# Minibinder design against a Panagrolaimidae protein-disulfide reductase

Target protein-disulfide reductase (possibly one domain): MASLFTDIPLKRNGGGAATAEDLKGKMVALYFSAHWCPPCREFTPKLKKFYEEAVNAGLEIVFISWDNTAKDQEAYLNKAHGNWLYIPHGDAGIEKLNKKYNMRGVPWLVLLNNDGSKAINDVVDDVEDLTVKDALKKWADKVV

Starting binder, 63 residues: MDEEQEEYLEKIIEKYPESMSEEEMEEYLRKVLSRFSKDPKYVEKETARFMKYFRRVRKRRRQ

Computed backbone of the complex, before any changes:
Amino acid sequence: MASLFTDIPLKRNGGGAATAEDLKGKMVALYFSAHWCPPCREFTPKLKKFYEEAVNAGLEIVFISWDNTAKDQEAYLNKAHGNWLYIPHGDAGIEKLNKKYNMRGVPWLVLLNNDGSKAINDVVDDVEDLTVKDALKKWADKVV
Amino acid sequence: MDEEQEEYLEKIIEKYPESMSEEEMEEYLRKVLSRFSKDPKYVEKETARFMKYFRRVRKRRRQ
Repeated sequence: MASLFTDIPLKRNGGGAATAEDLKGKMVALYFSAHWCPPCREFTPKLKKFYEEAVNAGLEIVFISWDNTAKDQEAYLNKAHGNWLYIPHGDAGIEKLNKKYNMRGVPWLVLLNNDGSKAINDVVDDVEDLTVKDALKKWADKVV
Repeated sequence: MDEEQEEYLEKIIEKYPESMSEEEMEEYLRKVLSRFSKDPKYVEKETARFMKYFRRVRKRRRQ
């Protein structure tokens, strides 16, 4: 996991610790999203509610913005996002991860195993349709 | 366009046919497609194709 973010800065929405160490030992979900995207605005509150329980079970989220400006990213974070991690707007890491996971649109949620070697692509419906417990169990079974 | 992106955009259209206006869906499609092509003629053509599909999905749901 740390190698995936080696040269990619992370910040935490709402402040607090934001280092590659924060990802150690966790399942990581890459959340590709944008404020201009109406389906994203519908999904993000559901993801926030899911995260409030899932964070205690070892899930971390990294927001990868498709927003056009830093101002748009900041507005979206403030209005709708949980206290998860994000890549600051303008960083090359955003496009690096878009290419690595062959992103086709937003919203999109990629679930990674601990070292980032395996991915479940796309798990948006699991967040909407399953309990946190059932989703985490399903994901753990697939990425082990 | 590749099959994976086509399937994804069709899924979005099937999932949100009544929660988005035509204007909202068109703008969404243009922004997504513009991320993968700098050719405005391509983006316009593909947006129109998916909007035709979107209208078909909405008509089906209203029946």

The target site included the Trp36-Cys37-Pro38-Pro39 segment with nearby Glu42 and Trp66, the stretch from Met103 to Trp108, and the acidic Asp122, Asp125 and Glu128. The binder met it mainly with helices 1 and 2. Structures and binding outcomes alike were computed, and nothing was measured. Each round was built on the running best and compared with it.

Round 1. Gln5Ser + Lys11Arg came out behind in the prediction. In helix 1, Gln5 had lain against target Arg104 and hydrogen-bonded to its backbone, whereas the shorter serine only grazed it. Arg11 formed a salt bridge with target Asp122 instead of Asp125. Binder Glu4 and Phe36 also lost packing, and the cost could not be assigned to either substitution.

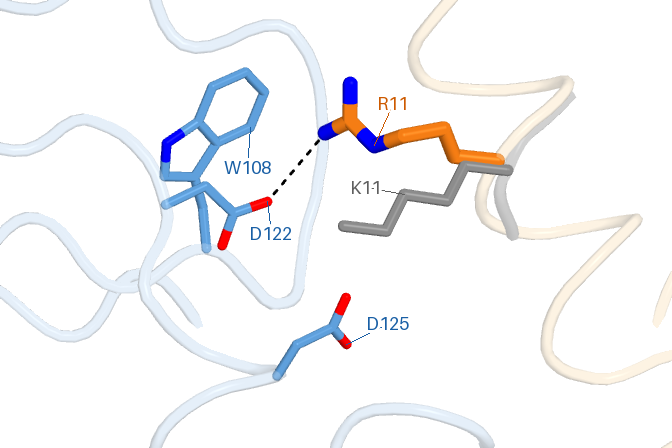
Lys11Arg near target Trp108, Asp122 and Asp125, with the old side chain gray, the new one orange and target residues blue. Only one of the repeated predictions is pictured each time, with dashes for its possible hydrogen bonds; a bond that most other predictions lack is treated as absent in the text.

Round 2. With Lys31Gln, in helix 2, predicted affinity increased greatly, and this became the running best. Both side chains rested on target Trp36, and a salt bridge appeared elsewhere, between binder Glu24 and target Arg41. An uncharged amide may suit this spot better, but the contacts did not explain so large a gain.

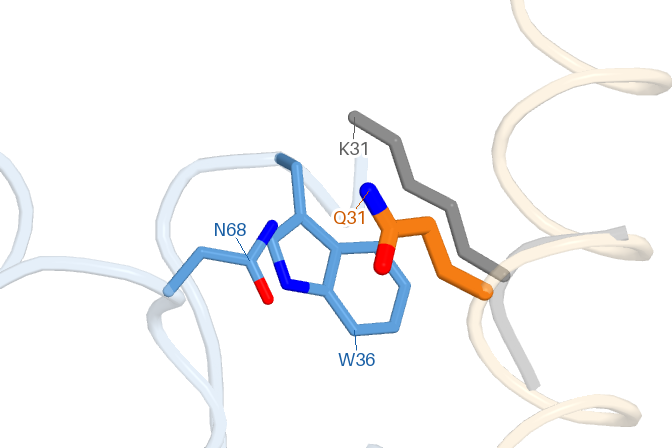
Lys31Gln with target Trp36 and Asn68.

Round 3. Phe36Met was predicted to be neutral and was not kept. The helix 2 phenylalanine had touched target Trp66, Met103 and Arg104, while methionine reached only Arg104. The ring's broader coverage apparently added little.

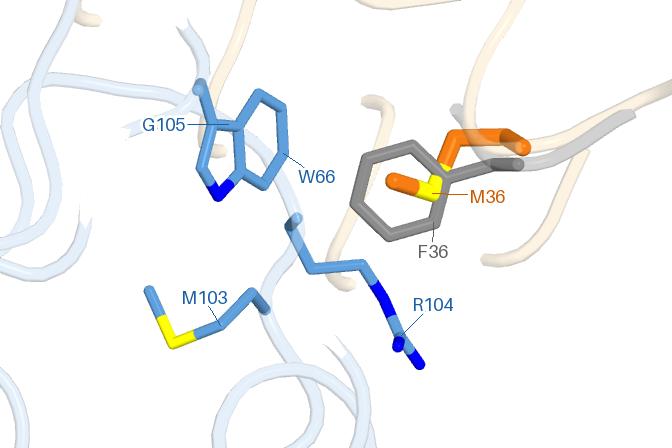
Phe36Met with target Trp66, Met103, Arg104 and Gly105.

Round 4. Tyr8Phe + Val43Ile left predicted affinity about the same, and the running best stood. Phenylalanine kept the helix 1 ring against target Arg104, Gly105, Val106 and Trp108. Lacking the hydroxyl, it gave up the hydrogen bonds to the backbone of Val106 and Pro107, which suggested they were dispensable. Binder position 43, in helix 3, had no lasting target contact before or after.

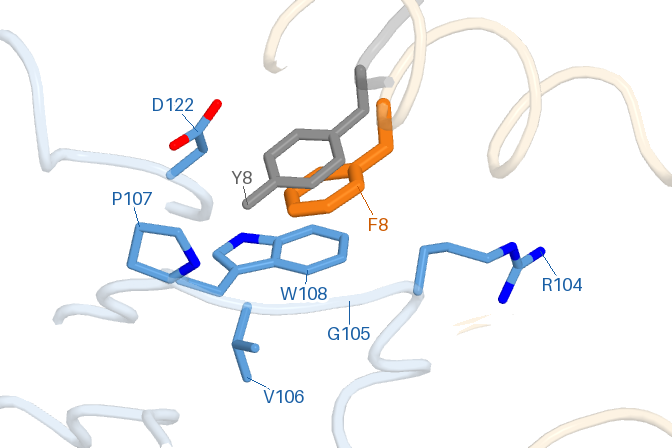
Tyr8Phe beside target Arg104 through Trp108 and Asp122.

Round 5. Lys11Asp + Pro17Glu outperformed the running best in silico and replaced it. Lys11 had paired with target Asp125, and Pro17 had lain against target Pro39 and Glu42, yet neither new helix 1 residue held a contact. Binder Tyr8 stopped packing against target Val106, and the Glu24 bridge to target Arg41 disappeared. These losses did not explain the gain, and neither substitution could be credited alone.

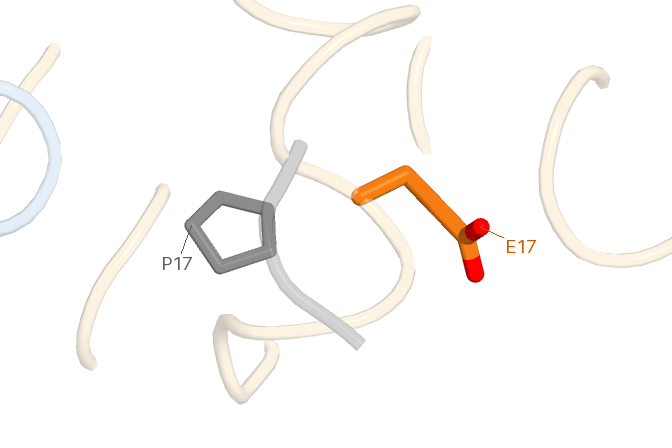
Pro17Glu, with the old binder laid onto the new pose and no target residue near enough to draw.

Round 6. Tyr28Lys was predicted to be strongly deleterious, and the binder could no longer be placed reliably. The helix 2 tyrosine had covered target Trp36 through Pro39 and hydrogen-bonded to the Val106 backbone. A flexible, charged lysine probably could replace neither the ring on this largely nonpolar surface nor the precisely held hydroxyl.

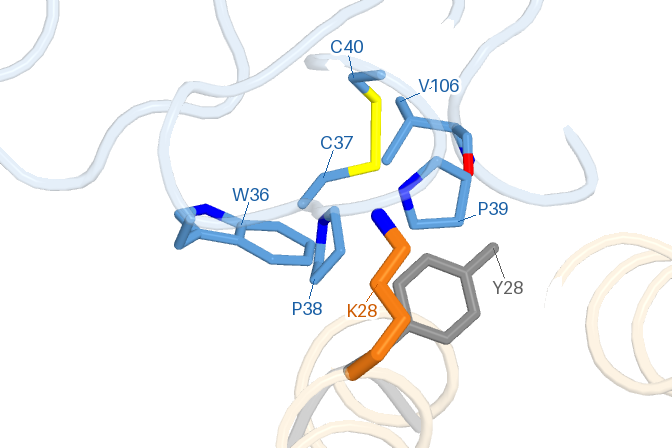
Tyr28Lys laid onto the earlier design's pose, with target Trp36 through Cys40 and Val106.

Round 7. For Gln5Thr + Ser19Arg, predicted affinity was lower. Threonine still hydrogen-bonded to target Arg104, but without glutamine's packing or backbone bond, and binder Glu4 lost its packing there too. In helix 1, Ser19 had only brushed target Glu42. Arg19 packed and formed a salt bridge with it, but sat near the like-charged target Lys46. Either substitution could have been responsible.

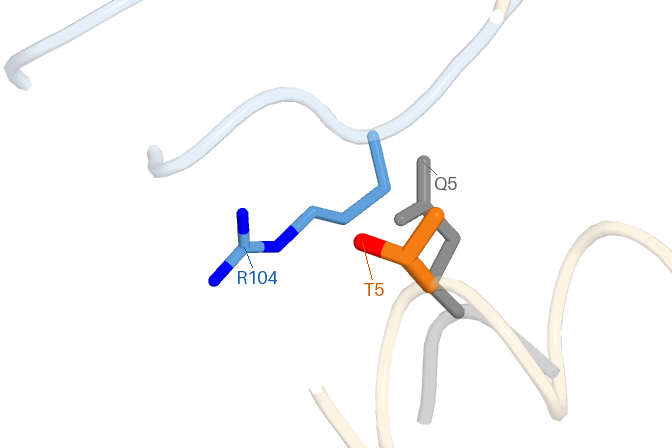
Gln5Thr with target Arg104.

Round 8. Tyr8Ile + Tyr28Phe came out far behind in the prediction. Ile8 touched only target Arg104, losing Gly105, Trp108 and the backbone hydrogen bonds. Phe28 stayed on target Trp36, Cys37 and Pro39 but lost Pro38 and the bond to Val106. The binder shifted, and its Asp2, Glu4 and Gln5 each lost an interaction with Arg104. Changing both tyrosines may have loosened both helices at once.

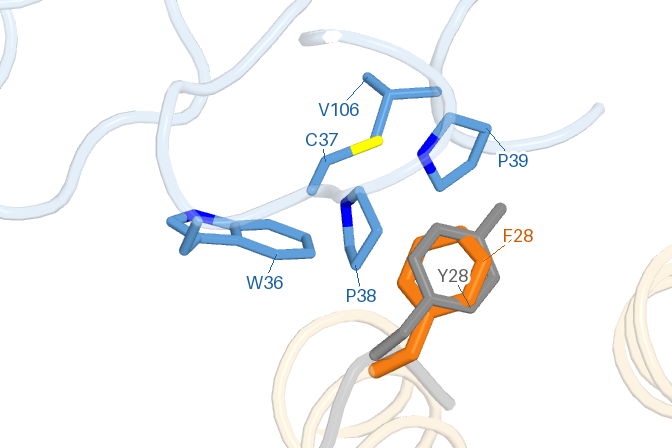
Tyr28Phe with target Trp36 through Pro39 and Val106.

Round 9. Arg35Phe came out about level in the prediction and was not adopted. The helix 2 arginine had packed against target Trp66, hydrogen-bonded to its backbone and paired with Glu95. Phenylalanine lay against Trp66 and Asn98, while binder Ser19 gained a hydrogen bond to target Glu42. The polar interactions at position 35 thus seemed replaceable.

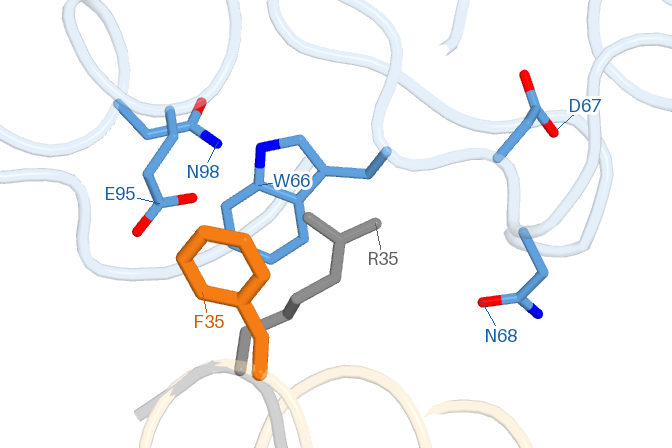
Arg35Phe with target Trp66, Asp67, Asn68, Glu95 and Asn98.

Round 10. Tyr8Ser underperformed in silico. Serine retained only target Arg104, leaving Gly105, Trp108 and the backbone bonds behind. Binder Ile12, Tyr16 and Glu24 found new packing, but Gln5, Tyr16 and Tyr28 each lost an existing interaction. Since phenylalanine had been tolerated here, the missing ring was the likelier cause than the missing hydrogen bonds.

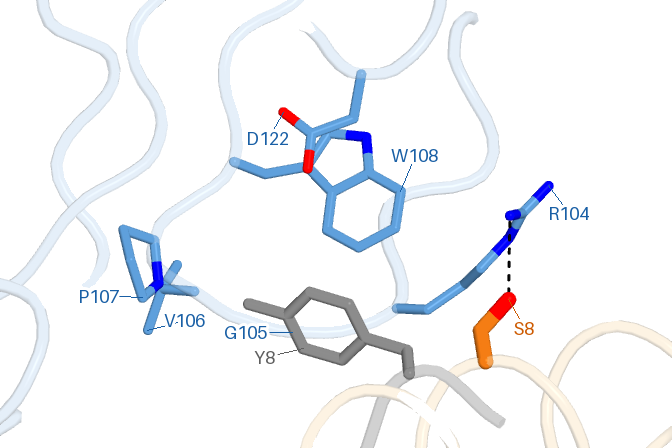
Tyr8Ser beside target Arg104 through Trp108 and Asp122.

Round 11. With Tyr28Phe + Gln31Ser, predicted affinity decreased sharply. Phe28 still covered target Trp36 through Pro39, and Ser31 still touched Trp36, but the hydrogen bond from position 28 to the Val106 backbone was gone. Binder Tyr8 gained packing on Val106 and lost its bond to target Pro107. Together with round 8, this pointed to the Tyr28 hydroxyl, although Tyr28Phe was never tested alone and Ser31 may have contributed.

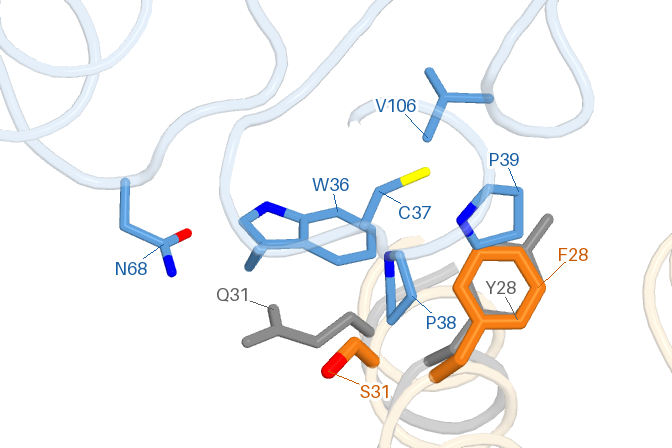
Tyr28Phe + Gln31Ser with target Trp36 through Pro39, Asn68 and Val106.

Round 12. Tyr8Phe + Asp11Arg was predicted to be neutral, so the running best remained. Phe8 again kept the ring packing without the backbone bonds, and added target Val106. Unlike Asp11, Arg11 reached target Asp122 and Asp125, but only marginally. Binder Ser19 bonded to target Glu42. A positive charge near these acids brought no evident benefit.

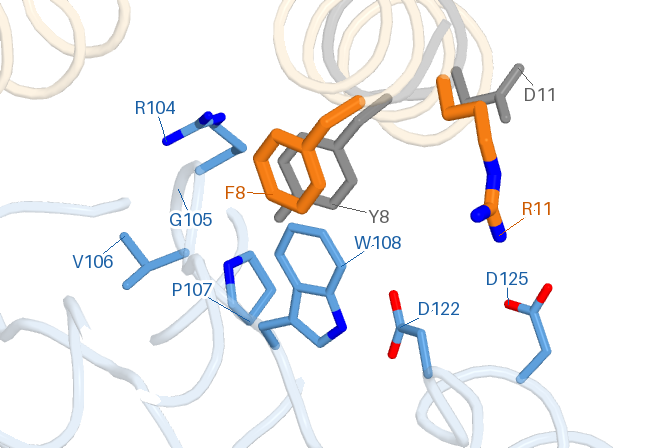
Tyr8Phe + Asp11Arg with target Arg104 through Trp108, Asp122 and Asp125.

Round 13. Predicted affinity was far lower with Val32Pro, and no dependable binding arrangement emerged. Valine had sat against target Trp36. Proline lacks the amide hydrogen needed within a helix, so it probably distorted helix 2, which also carried Tyr28.

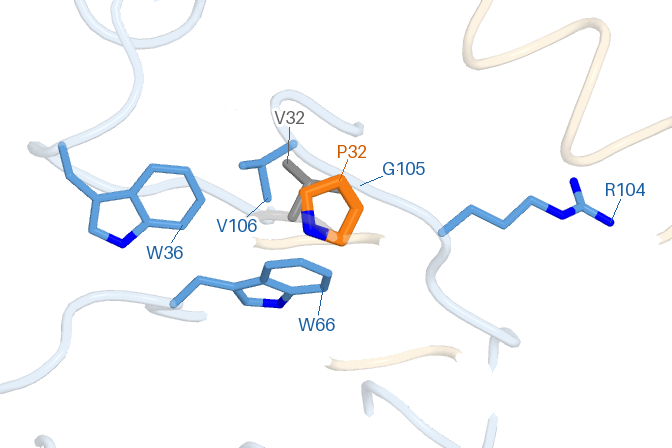
Val32Pro with target Trp36, Trp66 and Arg104 through Val106.

Round 14. Tyr16Val underperformed by a wide margin in silico. The helix 1 tyrosine had spanned target Pro39 and Glu42, whereas valine reached only Pro39. Aromatic rings stack well on proline, and a short, branched side chain probably covered too little of this surface. Valine is also a weaker helix former than most residues of its size.

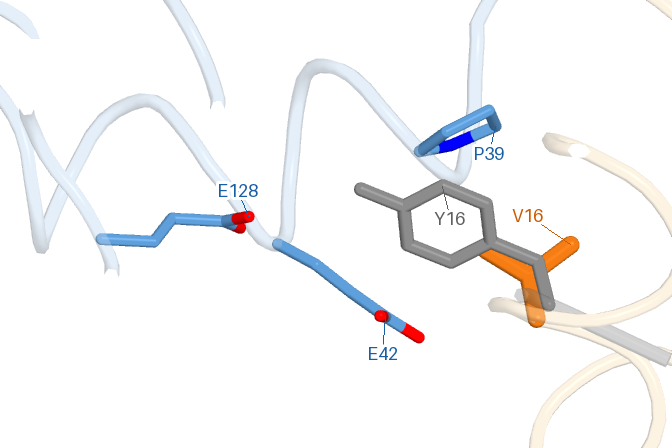
Tyr16Val with target Pro39, Glu42 and Glu128.

Round 15. Phe36Ala made little difference to predicted affinity and was not carried forward. Alanine gave up all the packing on target Trp66, Met103 and Arg104. Binder Tyr8 traded target Arg104 for Val106, and Ser19 bonded to target Glu42. As with methionine, the ring at position 36 appeared dispensable.

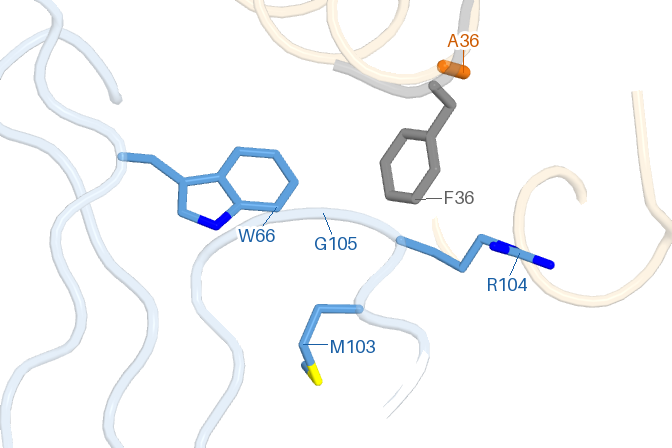
Phe36Ala with target Trp66, Met103, Arg104 and Gly105.

Round 16. Asp2Arg + Lys15Ser performed on a par with the running best in silico and was not kept. Asp2, in the N-terminal loop, had paired with target Arg104, and Lys15, in helix 1, with target Asp125 and Glu128. Neither replacement maintained a contact. These salt bridges probably contributed little, as is common where water competes for the charges.

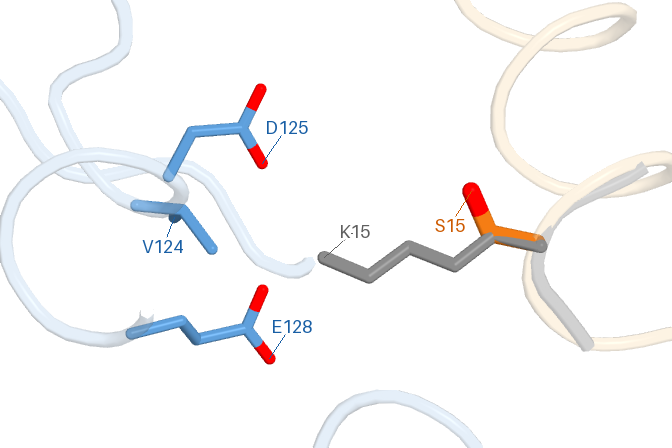
Lys15Ser with target Val124, Asp125 and Glu128.

The overall best was the round 5 design, carrying Lys11Asp + Pro17Glu + Lys31Gln. Its predicted affinity was far higher than that of the starting binder, and its interface was modelled with confidence.

Final binder: MDEEQEEYLEDIIEKYEESMSEEEMEEYLRQVLSRFSKDPKYVEKETARFMKYFRRVRKRRRQ

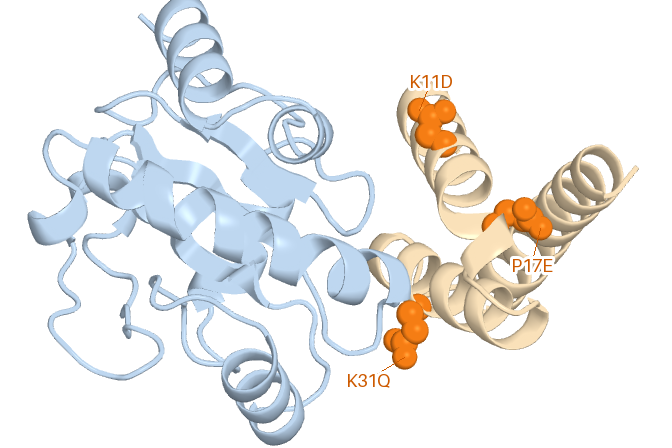
The final complex, with the target pale blue, the binder pale orange and side chains that differ from the start as orange spheres.

The predictions favored aromatic side chains at binder positions 8, 16 and 28. Position 28 did best as tyrosine, covering target Trp36 through Pro39 and probably needing its hydroxyl for the Val106 backbone. Position 16 favored tyrosine over valine against target Pro39 and Glu42. Position 8 accepted tyrosine or phenylalanine along target Arg104 to Trp108. Beside target Trp36, glutamine was much preferred to lysine at binder position 31, and valine to proline at 32. Gln5 seemed worth keeping against target Arg104, and Asp11 with Glu17 was favored as a pair, though none of these was changed alone.

Binder positions 35 and 36 tolerated the replacements tried, and the salt bridges from 2, 11 and 15 appeared optional. The predictions argued against small or aliphatic residues in place of the rings at 8 and 16, loss of the tyrosine at 28, and proline within helix 2.